# A nanobody against a helical face of anthranilate phosphoribosyltransferase

An arginine stands on one helix of this site, a positive charge on a surface otherwise marked by acidic and nonpolar side chains. The target is anthranilate phosphoribosyltransferase from Cyanophyceae, possibly a single domain of it, and the binder is a 126-residue nanobody. Every structure and binding outcome described here comes from prediction, and none from measurement.

Target sequence: MQSGTPTHSMPLEELIEQILNSHSITRDEEHRLVSALSGSIAMDEDLQAAIQRIFYGMRHGLLNVVD

Starting nanobody: QVQLVESGGGLVQPGGSLRLSCAASGSFSRFSYVGWYRQAPGKQRELVAHIRSDGSTNYADSVKGRFTISRDNAKNTVYLQMNSLKPEDTAVYYCNENLNYNPDEPVPDDDPFASWGQGTQVTVSS

Numbering runs sequentially along each chain, not by an antibody scheme. The arginine is the target's Arg53, which initially meets Leu99, Asp111 and Phe113 of the binder's CDR3 loop. From CDR1, Arg30 faces the target's acidic Glu13, Asp44 and Asp46, with Phe31 beside it. Each step mutates the running best and is judged against it.

## The helical face and the His23 rim

Step 1 is F31L, and the variant's predicted affinity for the target falls sharply. The binder's Phe31 lies against the target's Glu13, Ile16, Glu17, Asp46, Leu47 and Ala50, whereas the leucine variant cannot be placed reliably. Leucine is also nonpolar, so the broad, flat shape of the ring probably matters. Phe31 stays.

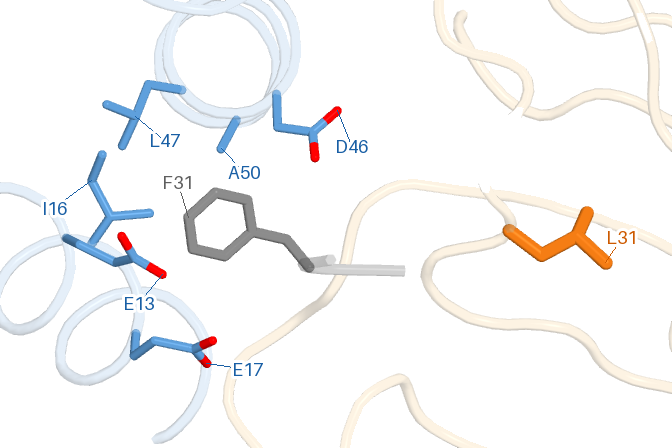
F31L overlaid on the earlier pose near Ile16, Leu47 and Ala50, with the old side chain gray, the new one orange and target residues blue. Only one of the repeated predictions is pictured each time, with dashes for its possible hydrogen bonds; the text goes by what most predictions agree on, which may be fewer bonds.

Step 2 brings Y101G, and modelled recognition of the target is better. Tyr101 in CDR3 rests on the target's Leu20, His23 and Leu63, while glycine only grazes His23, and the binder's Leu99 loses contact with the target's Ala49. Lost contacts do not explain a gain, but glycine may let the loop settle with less strain. This becomes the running best.

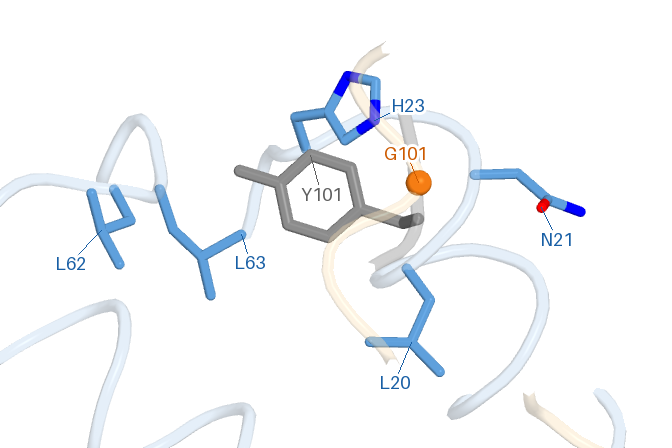
Y101G beside the target's Leu20, His23 and Leu63.

Think of step 3, S29N+P103T, as a predicted upgrade to binding. In CDR1, Ser29 only brushes the target's Asp46, but asparagine leans on it and hydrogen-bonds to its backbone. In CDR3, Thr103 reaches the target's His23, which proline did not, as the binder's Asn102 lets go of it. Leu99 also regains the target's Ala49. Either mutation could be responsible, and both are carried forward.

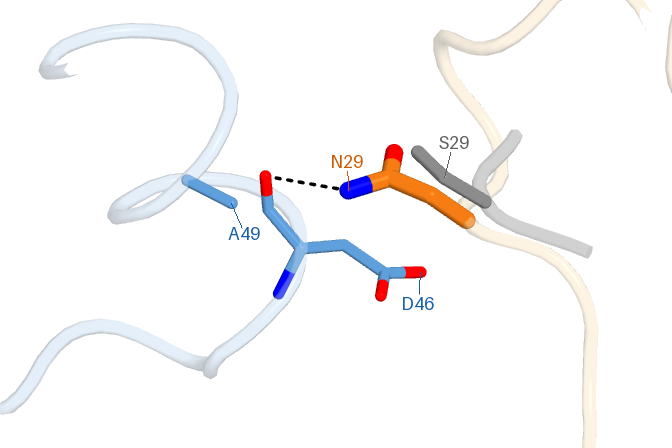
S29N near the target's Asp46 and Ala49.

In step 4, the N29S+N100L+G101P variant's computed affinity drops steeply. Ser29 gives up the bond to the target's Asp46, and Leu100 replaces asparagine's hydrogen bond to the target's Arg53 with simple packing. Pro101 presses on the target's Leu20 and His23, and the binder's Arg52 gains a bond to the target's Asn21. These additions may not repay the lost bonds and a stiffer loop. The variant is dropped.

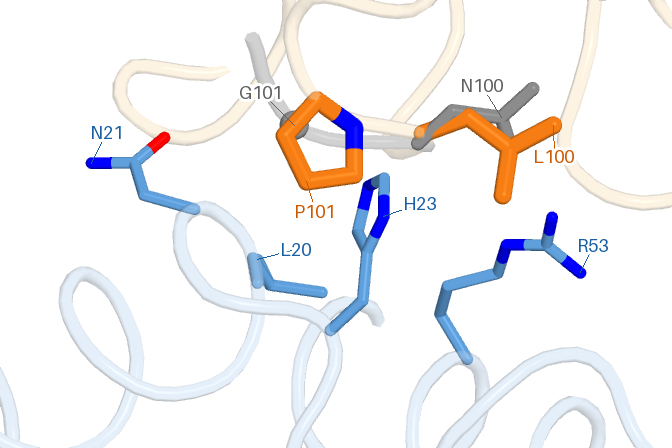
N100L and G101P among the target's Leu20, Asn21, His23 and Arg53.

## Around Glu17 and Asn21

With R30N+F31Q, step 5, predicted recognition is far poorer. The binder loses both the arginine that pairs with the target's acids and the ring that covers Ile16 and Leu47, and no dependable pose emerges. Neutral amides supply neither the charge nor the nonpolar surface, though the two effects cannot be separated here. Neither mutation is kept.

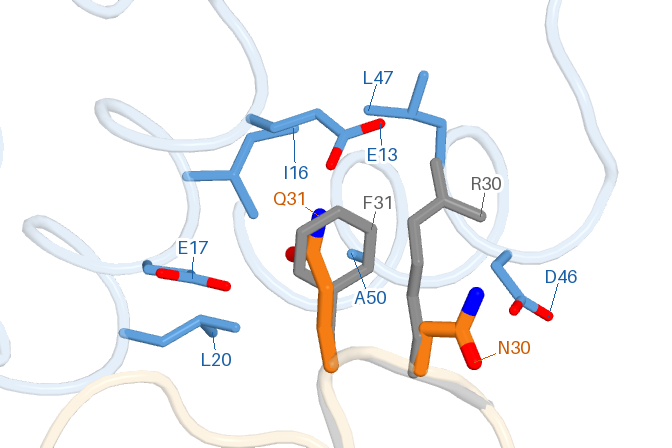
R30N+F31Q overlaid on the earlier pose near the target's Glu13, Ile16 and Asp46.

Step 6, F31S+G101V+D110L, amounts to a large downgrade in modelled binding. The binder's Gly101 only skims the target's Leu20 and Asn21, and Asp110 its Tyr56, so Phe31 is the main contact removed. The variant's placement is uncertain. Serine is probably too small to replace the ring, although the CDR3 mutations may add to the cost. All are discarded.

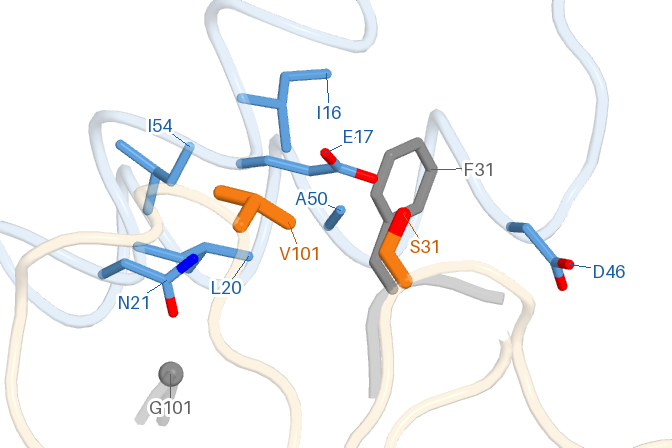
F31S and G101V overlaid on the earlier pose near the target's Ile16, Leu20 and Asn21.

Step 7 introduces Y33W+R52S+D104R, and predicted affinity increases. In CDR1, Trp33 touches the target's Asn21 as lightly as tyrosine did. In CDR2, Ser52 gives up arginine's salt bridge to the target's Glu17, and CDR3 position 104 makes no lasting contact before or after. The contacts leave the gain unexplained, but this variant becomes the running best.

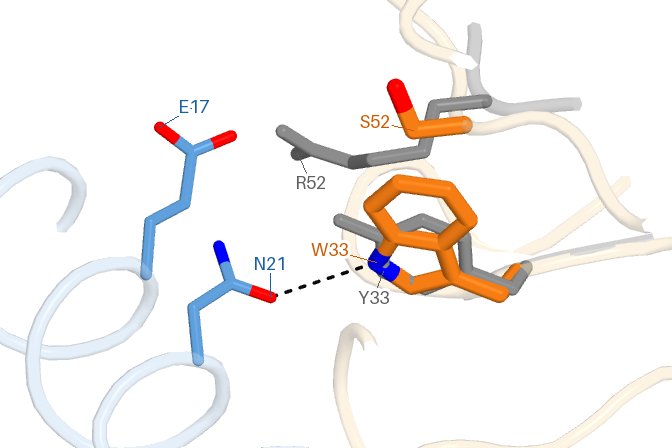
Y33W and R52S near the target's Glu17 and Asn21.

## Along the helix from Asp46 to Tyr56

In step 8, F31E+F113Y, computed recognition is much poorer. Glutamate replaces the binder's Phe31, bringing negative charge toward the target's Glu13, Glu17 and Asp46. Tyrosine adds a hydroxyl to the Phe113 ring, which lies along the target's Gln52, Arg53 and Tyr56. With no trustworthy pose, charge repulsion is only a plausible cause, and Tyr113 cannot be judged alone. The pair is set aside.

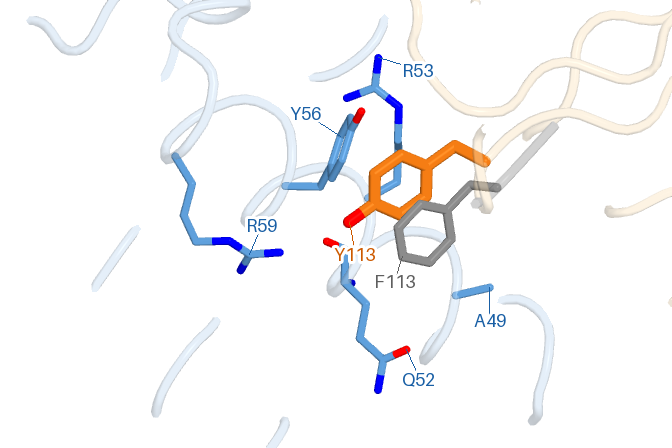
F113Y overlaid on the earlier pose beside the target's Gln52, Arg53 and Tyr56.

Think of step 9, N29A+L99E, as a major predicted downgrade. Alanine lacks the amide with which the binder's Asn29 bonds to the target's Asp46. Glutamate puts a charge where Leu99 covers the target's Ala49 and Arg53. An acid near arginine looks attractive, but this spot may call for nonpolar contact, and the model finds no convincing complex. Both original residues stay.

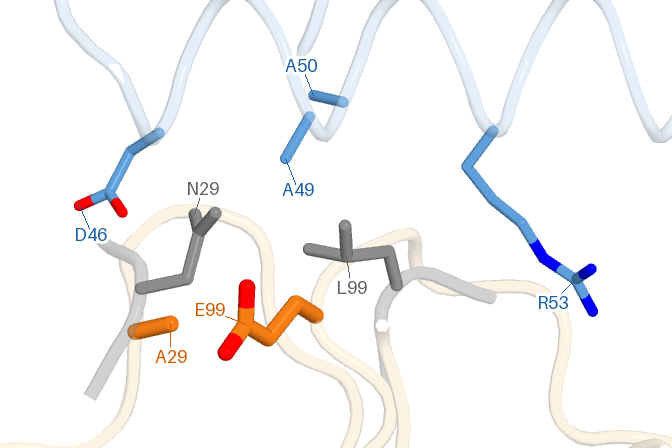
N29A+L99E near the target's Asp46, Ala49 and Arg53.

Step 10 is R30V+T103V+P108D, and expected affinity decreases greatly. Short, branched valine cannot reproduce the reach of the binder's Arg30 across the target's acidic patch. Thr103, against the target's His23, loses its hydroxyl, and Pro108, just grazing the target's Leu62, becomes charged. The pose is unresolved and the cause cannot be assigned, so the running best stands.

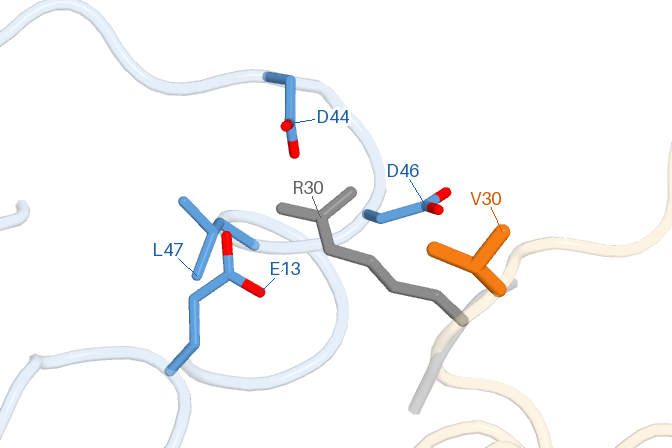
R30V overlaid on the earlier pose near the target's Glu13, Asp44 and Asp46.

For step 11, F28D+F113I, modelled recognition is far weaker. The binder's Phe28 makes only slight contact with the target's Asp46, but aspartate would put like charges close together. Isoleucine lacks the flat face that Phe113 offers the target's Arg53 and Tyr56. Either could explain why no reliable pose is found, and neither is retained.

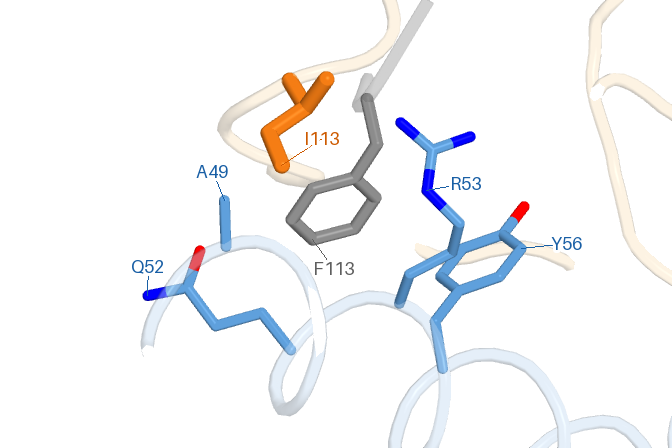
F113I beside the target's Gln52, Arg53 and Tyr56.

Step 12, F31N+L99P, counts as a severe downgrade in predicted binding. Asparagine puts a small polar group in place of the binder's Phe31, and proline constrains the CDR3 backbone where Leu99 meets the target's Ala49 and Arg53. Two nonpolar contacts are disturbed at once, which may be why the complex cannot be modelled with confidence. The variant goes no further.

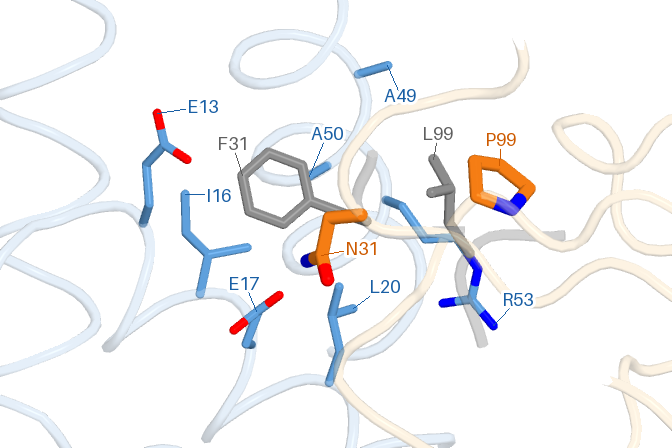
F31N+L99P overlaid on the earlier pose near the target's Ile16, Ala49 and Arg53.

## The acidic patch and the middle of CDR3

In step 13, the R30Y variant's predicted affinity is roughly maintained. The binder's Arg30 forms salt bridges with the target's Glu13, Asp44 and Asp46. Tyrosine forfeits these but keeps the backbone hydrogen bond and the packing at Asp46. This suggests that the hold on Asp46 matters more than the charge, perhaps because exposed salt bridges compete with water. With no clear gain, Arg30 remains.

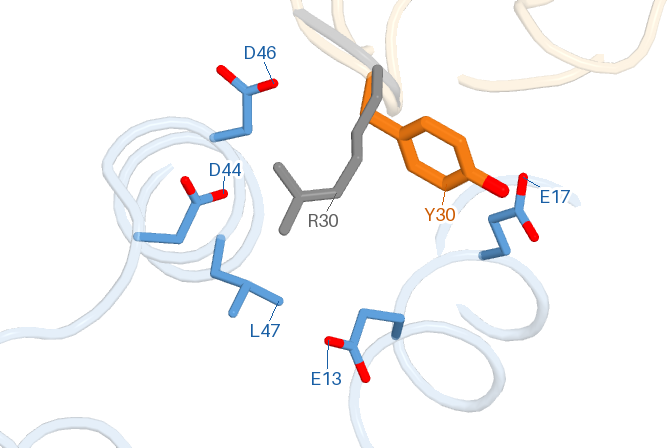
R30Y among the target's Glu13, Asp44 and Asp46.

With step 14, L99R+N100L, computed recognition is much worse. The binder's Arg99 contacts the target's Arg53 and makes a backbone hydrogen bond there, but leaves Ala49 and brings two positive charges together. Leu100 keeps a backbone bond to the target's His23 and spreads over His23, Arg53, Leu62 and Leu63, yet loses asparagine's bond to Arg53. The binder's Asn102 also releases the target's Asn21. Wider packing apparently does not compensate, and the pair is rejected.

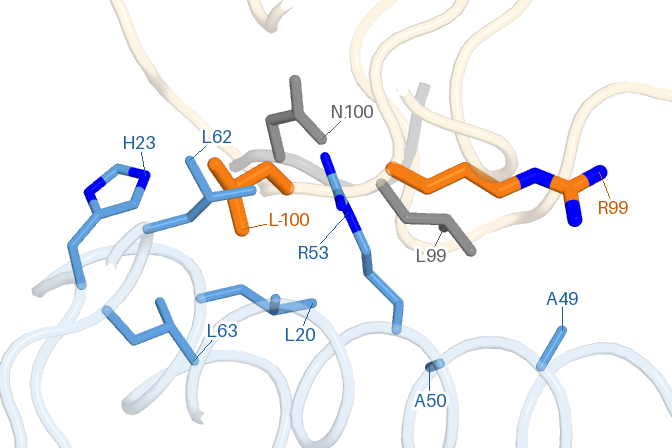
L99R+N100L near the target's His23, Ala49, Arg53 and Leu62.

Think of step 15, G101Y+P112E, as a steep predicted downgrade. Where glycine hardly touches the target, Tyr101 now lies against its Leu20, His23, Arg53, Gly57, Leu62 and Leu63, with hydrogen bonds to His23 and Gly57. However, Glu112 loses proline's contact with the target's Tyr56, and the binder's Asn102 loses its bond to the target's Asn21. The result agrees with step 2, though either mutation may be costly. Gly101 and Pro112 stay.

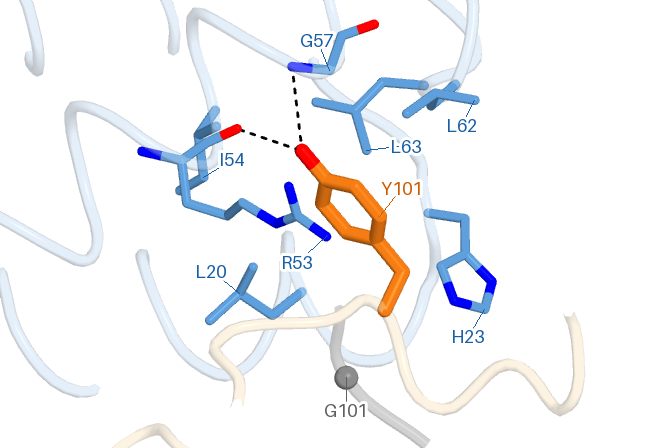
G101Y among the target's Leu20, His23, Gly57 and Leu63.

## The partners of Asp46 and Arg53

Step 16 makes F28L+N29I, and modelled affinity decreases markedly. The binder's Phe28 only brushes the target's Asp46, but Asn29 bonds to its backbone, which isoleucine's side chain cannot do. No credible pose results. The missing bond or an altered CDR1 shape could be responsible, and the running best is unchanged.

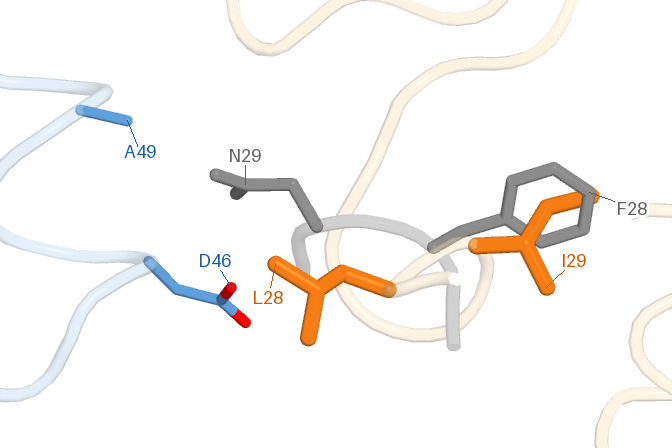
F28L+N29I overlaid on the earlier pose near the target's Asp46 and Ala49.

In step 17, N29S+R30Q, predicted recognition is considerably poorer. Neither new residue keeps steady contact with the target, so their predecessors' hold on its Asp46 and neighboring acids is gone. The binder shifts, and its Leu99 leaves the target's Ala49. Since earlier designs carry Ser29 and step 13 tolerates losing the charge, releasing Asp46 at both positions may be the problem. The pair is not adopted.

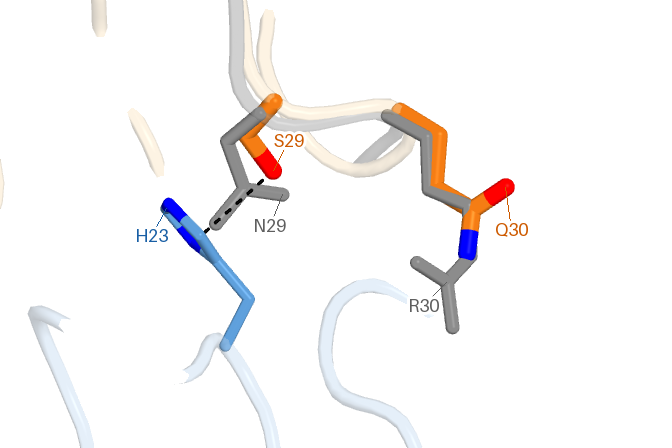
N29S+R30Q with the target's His23, the old binder overlaid on the new pose.

Step 18, F28N+F31M+N102Y, is a large downgrade in expected binding. Methionine is nonpolar but lacks the rigid face of the binder's Phe31. The other mutations replace Phe28, at the edge of the target's Asp46, and Asn102, whose backbone bonds to the target's Asn21. The pose is uncertain. The outcome fits a need for the ring at 31 without isolating it, and nothing is carried forward.

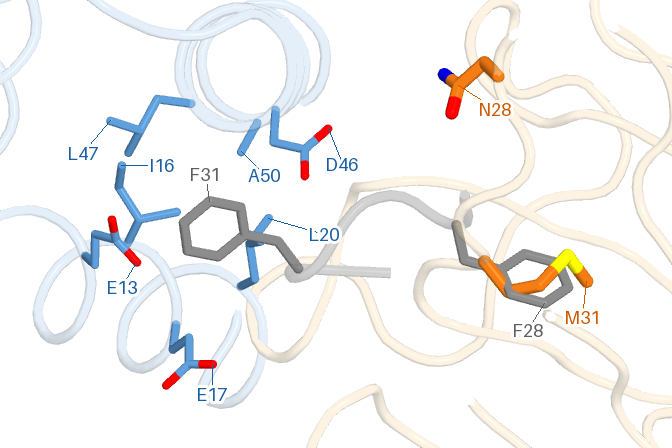
F28N and F31M overlaid on the earlier pose near the target's Ile16, Asp46 and Leu47.

In step 19, the L99G+D111L variant's predicted affinity falls a long way. Glycine all but abandons Leu99's contacts with the target's Ala49 and Arg53, and Leu111 trades aspartate's salt bridge to Arg53 for contact with Tyr56. The binder's Asn100, Asn102 and Pro112 also lose their hold on the target's Arg53, Asn21 and Tyr56, respectively. The contacts around Arg53 seem to support the whole loop. The variant is dropped.

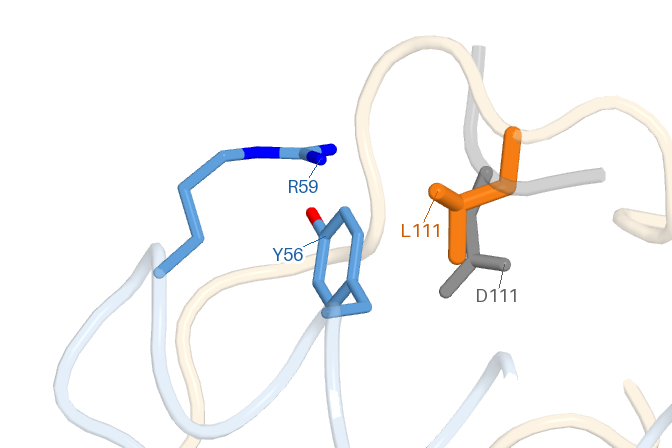
D111L near the target's Tyr56 and Arg59, with the old binder overlaid on the new pose.

## The whole interface

The best design overall comes from step 7 and carries S29N+Y33W+R52S+Y101G+P103T+D104R. It is predicted to bind far better than the starting nanobody, with a confidently modelled interface.

Final nanobody: QVQLVESGGGLVQPGGSLRLSCAASGSFNRFSWVGWYRQAPGKQRELVAHISSDGSTNYADSVKGRFTISRDNAKNTVYLQMNSLKPEDTAVYYCNENLNGNTREPVPDDDPFASWGQGTQVTVSS

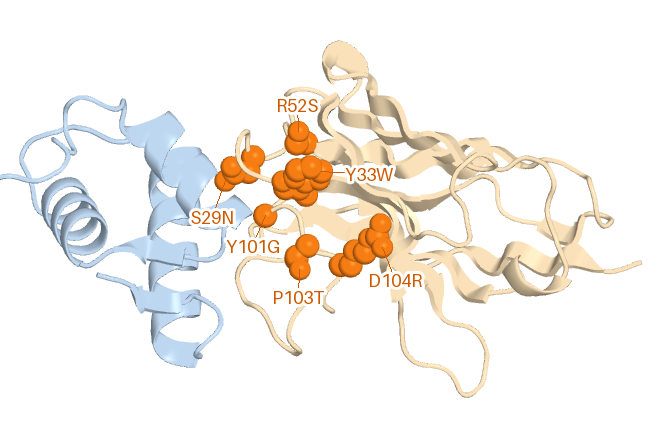
The final complex, with the target pale blue, the binder pale orange and side chains that differ from the start shown as orange spheres.

In CDR1, the predictions favor phenylalanine at 31, covering the target's Ile16, Leu47 and Ala50. Even leucine is a poor substitute. They also favor a hold on the target's Asp46, through a hydrogen-bonding asparagine at 29 and a large residue at 30, where arginine and tyrosine serve about equally.

In CDR3, they favor surrounding the target's Arg53 with mixed chemistry: nonpolar Leu99, hydrogen-bonding Asn100, acidic Asp111 and aromatic Phe113. Nearby, Pro112 rests on the target's Tyr56, while Asn102 and Thr103 meet its Asn21 and His23. These preferences are less certain, because each of these positions changes only alongside others. At 101, glycine is preferred to tyrosine even though it touches less.

The predictions argue against removing the ring at 31, releasing Asp46, placing like charges together and trading the polar bonds to Arg53 for extra nonpolar bulk. On this surface, they favor a few well-matched contacts over broader coverage.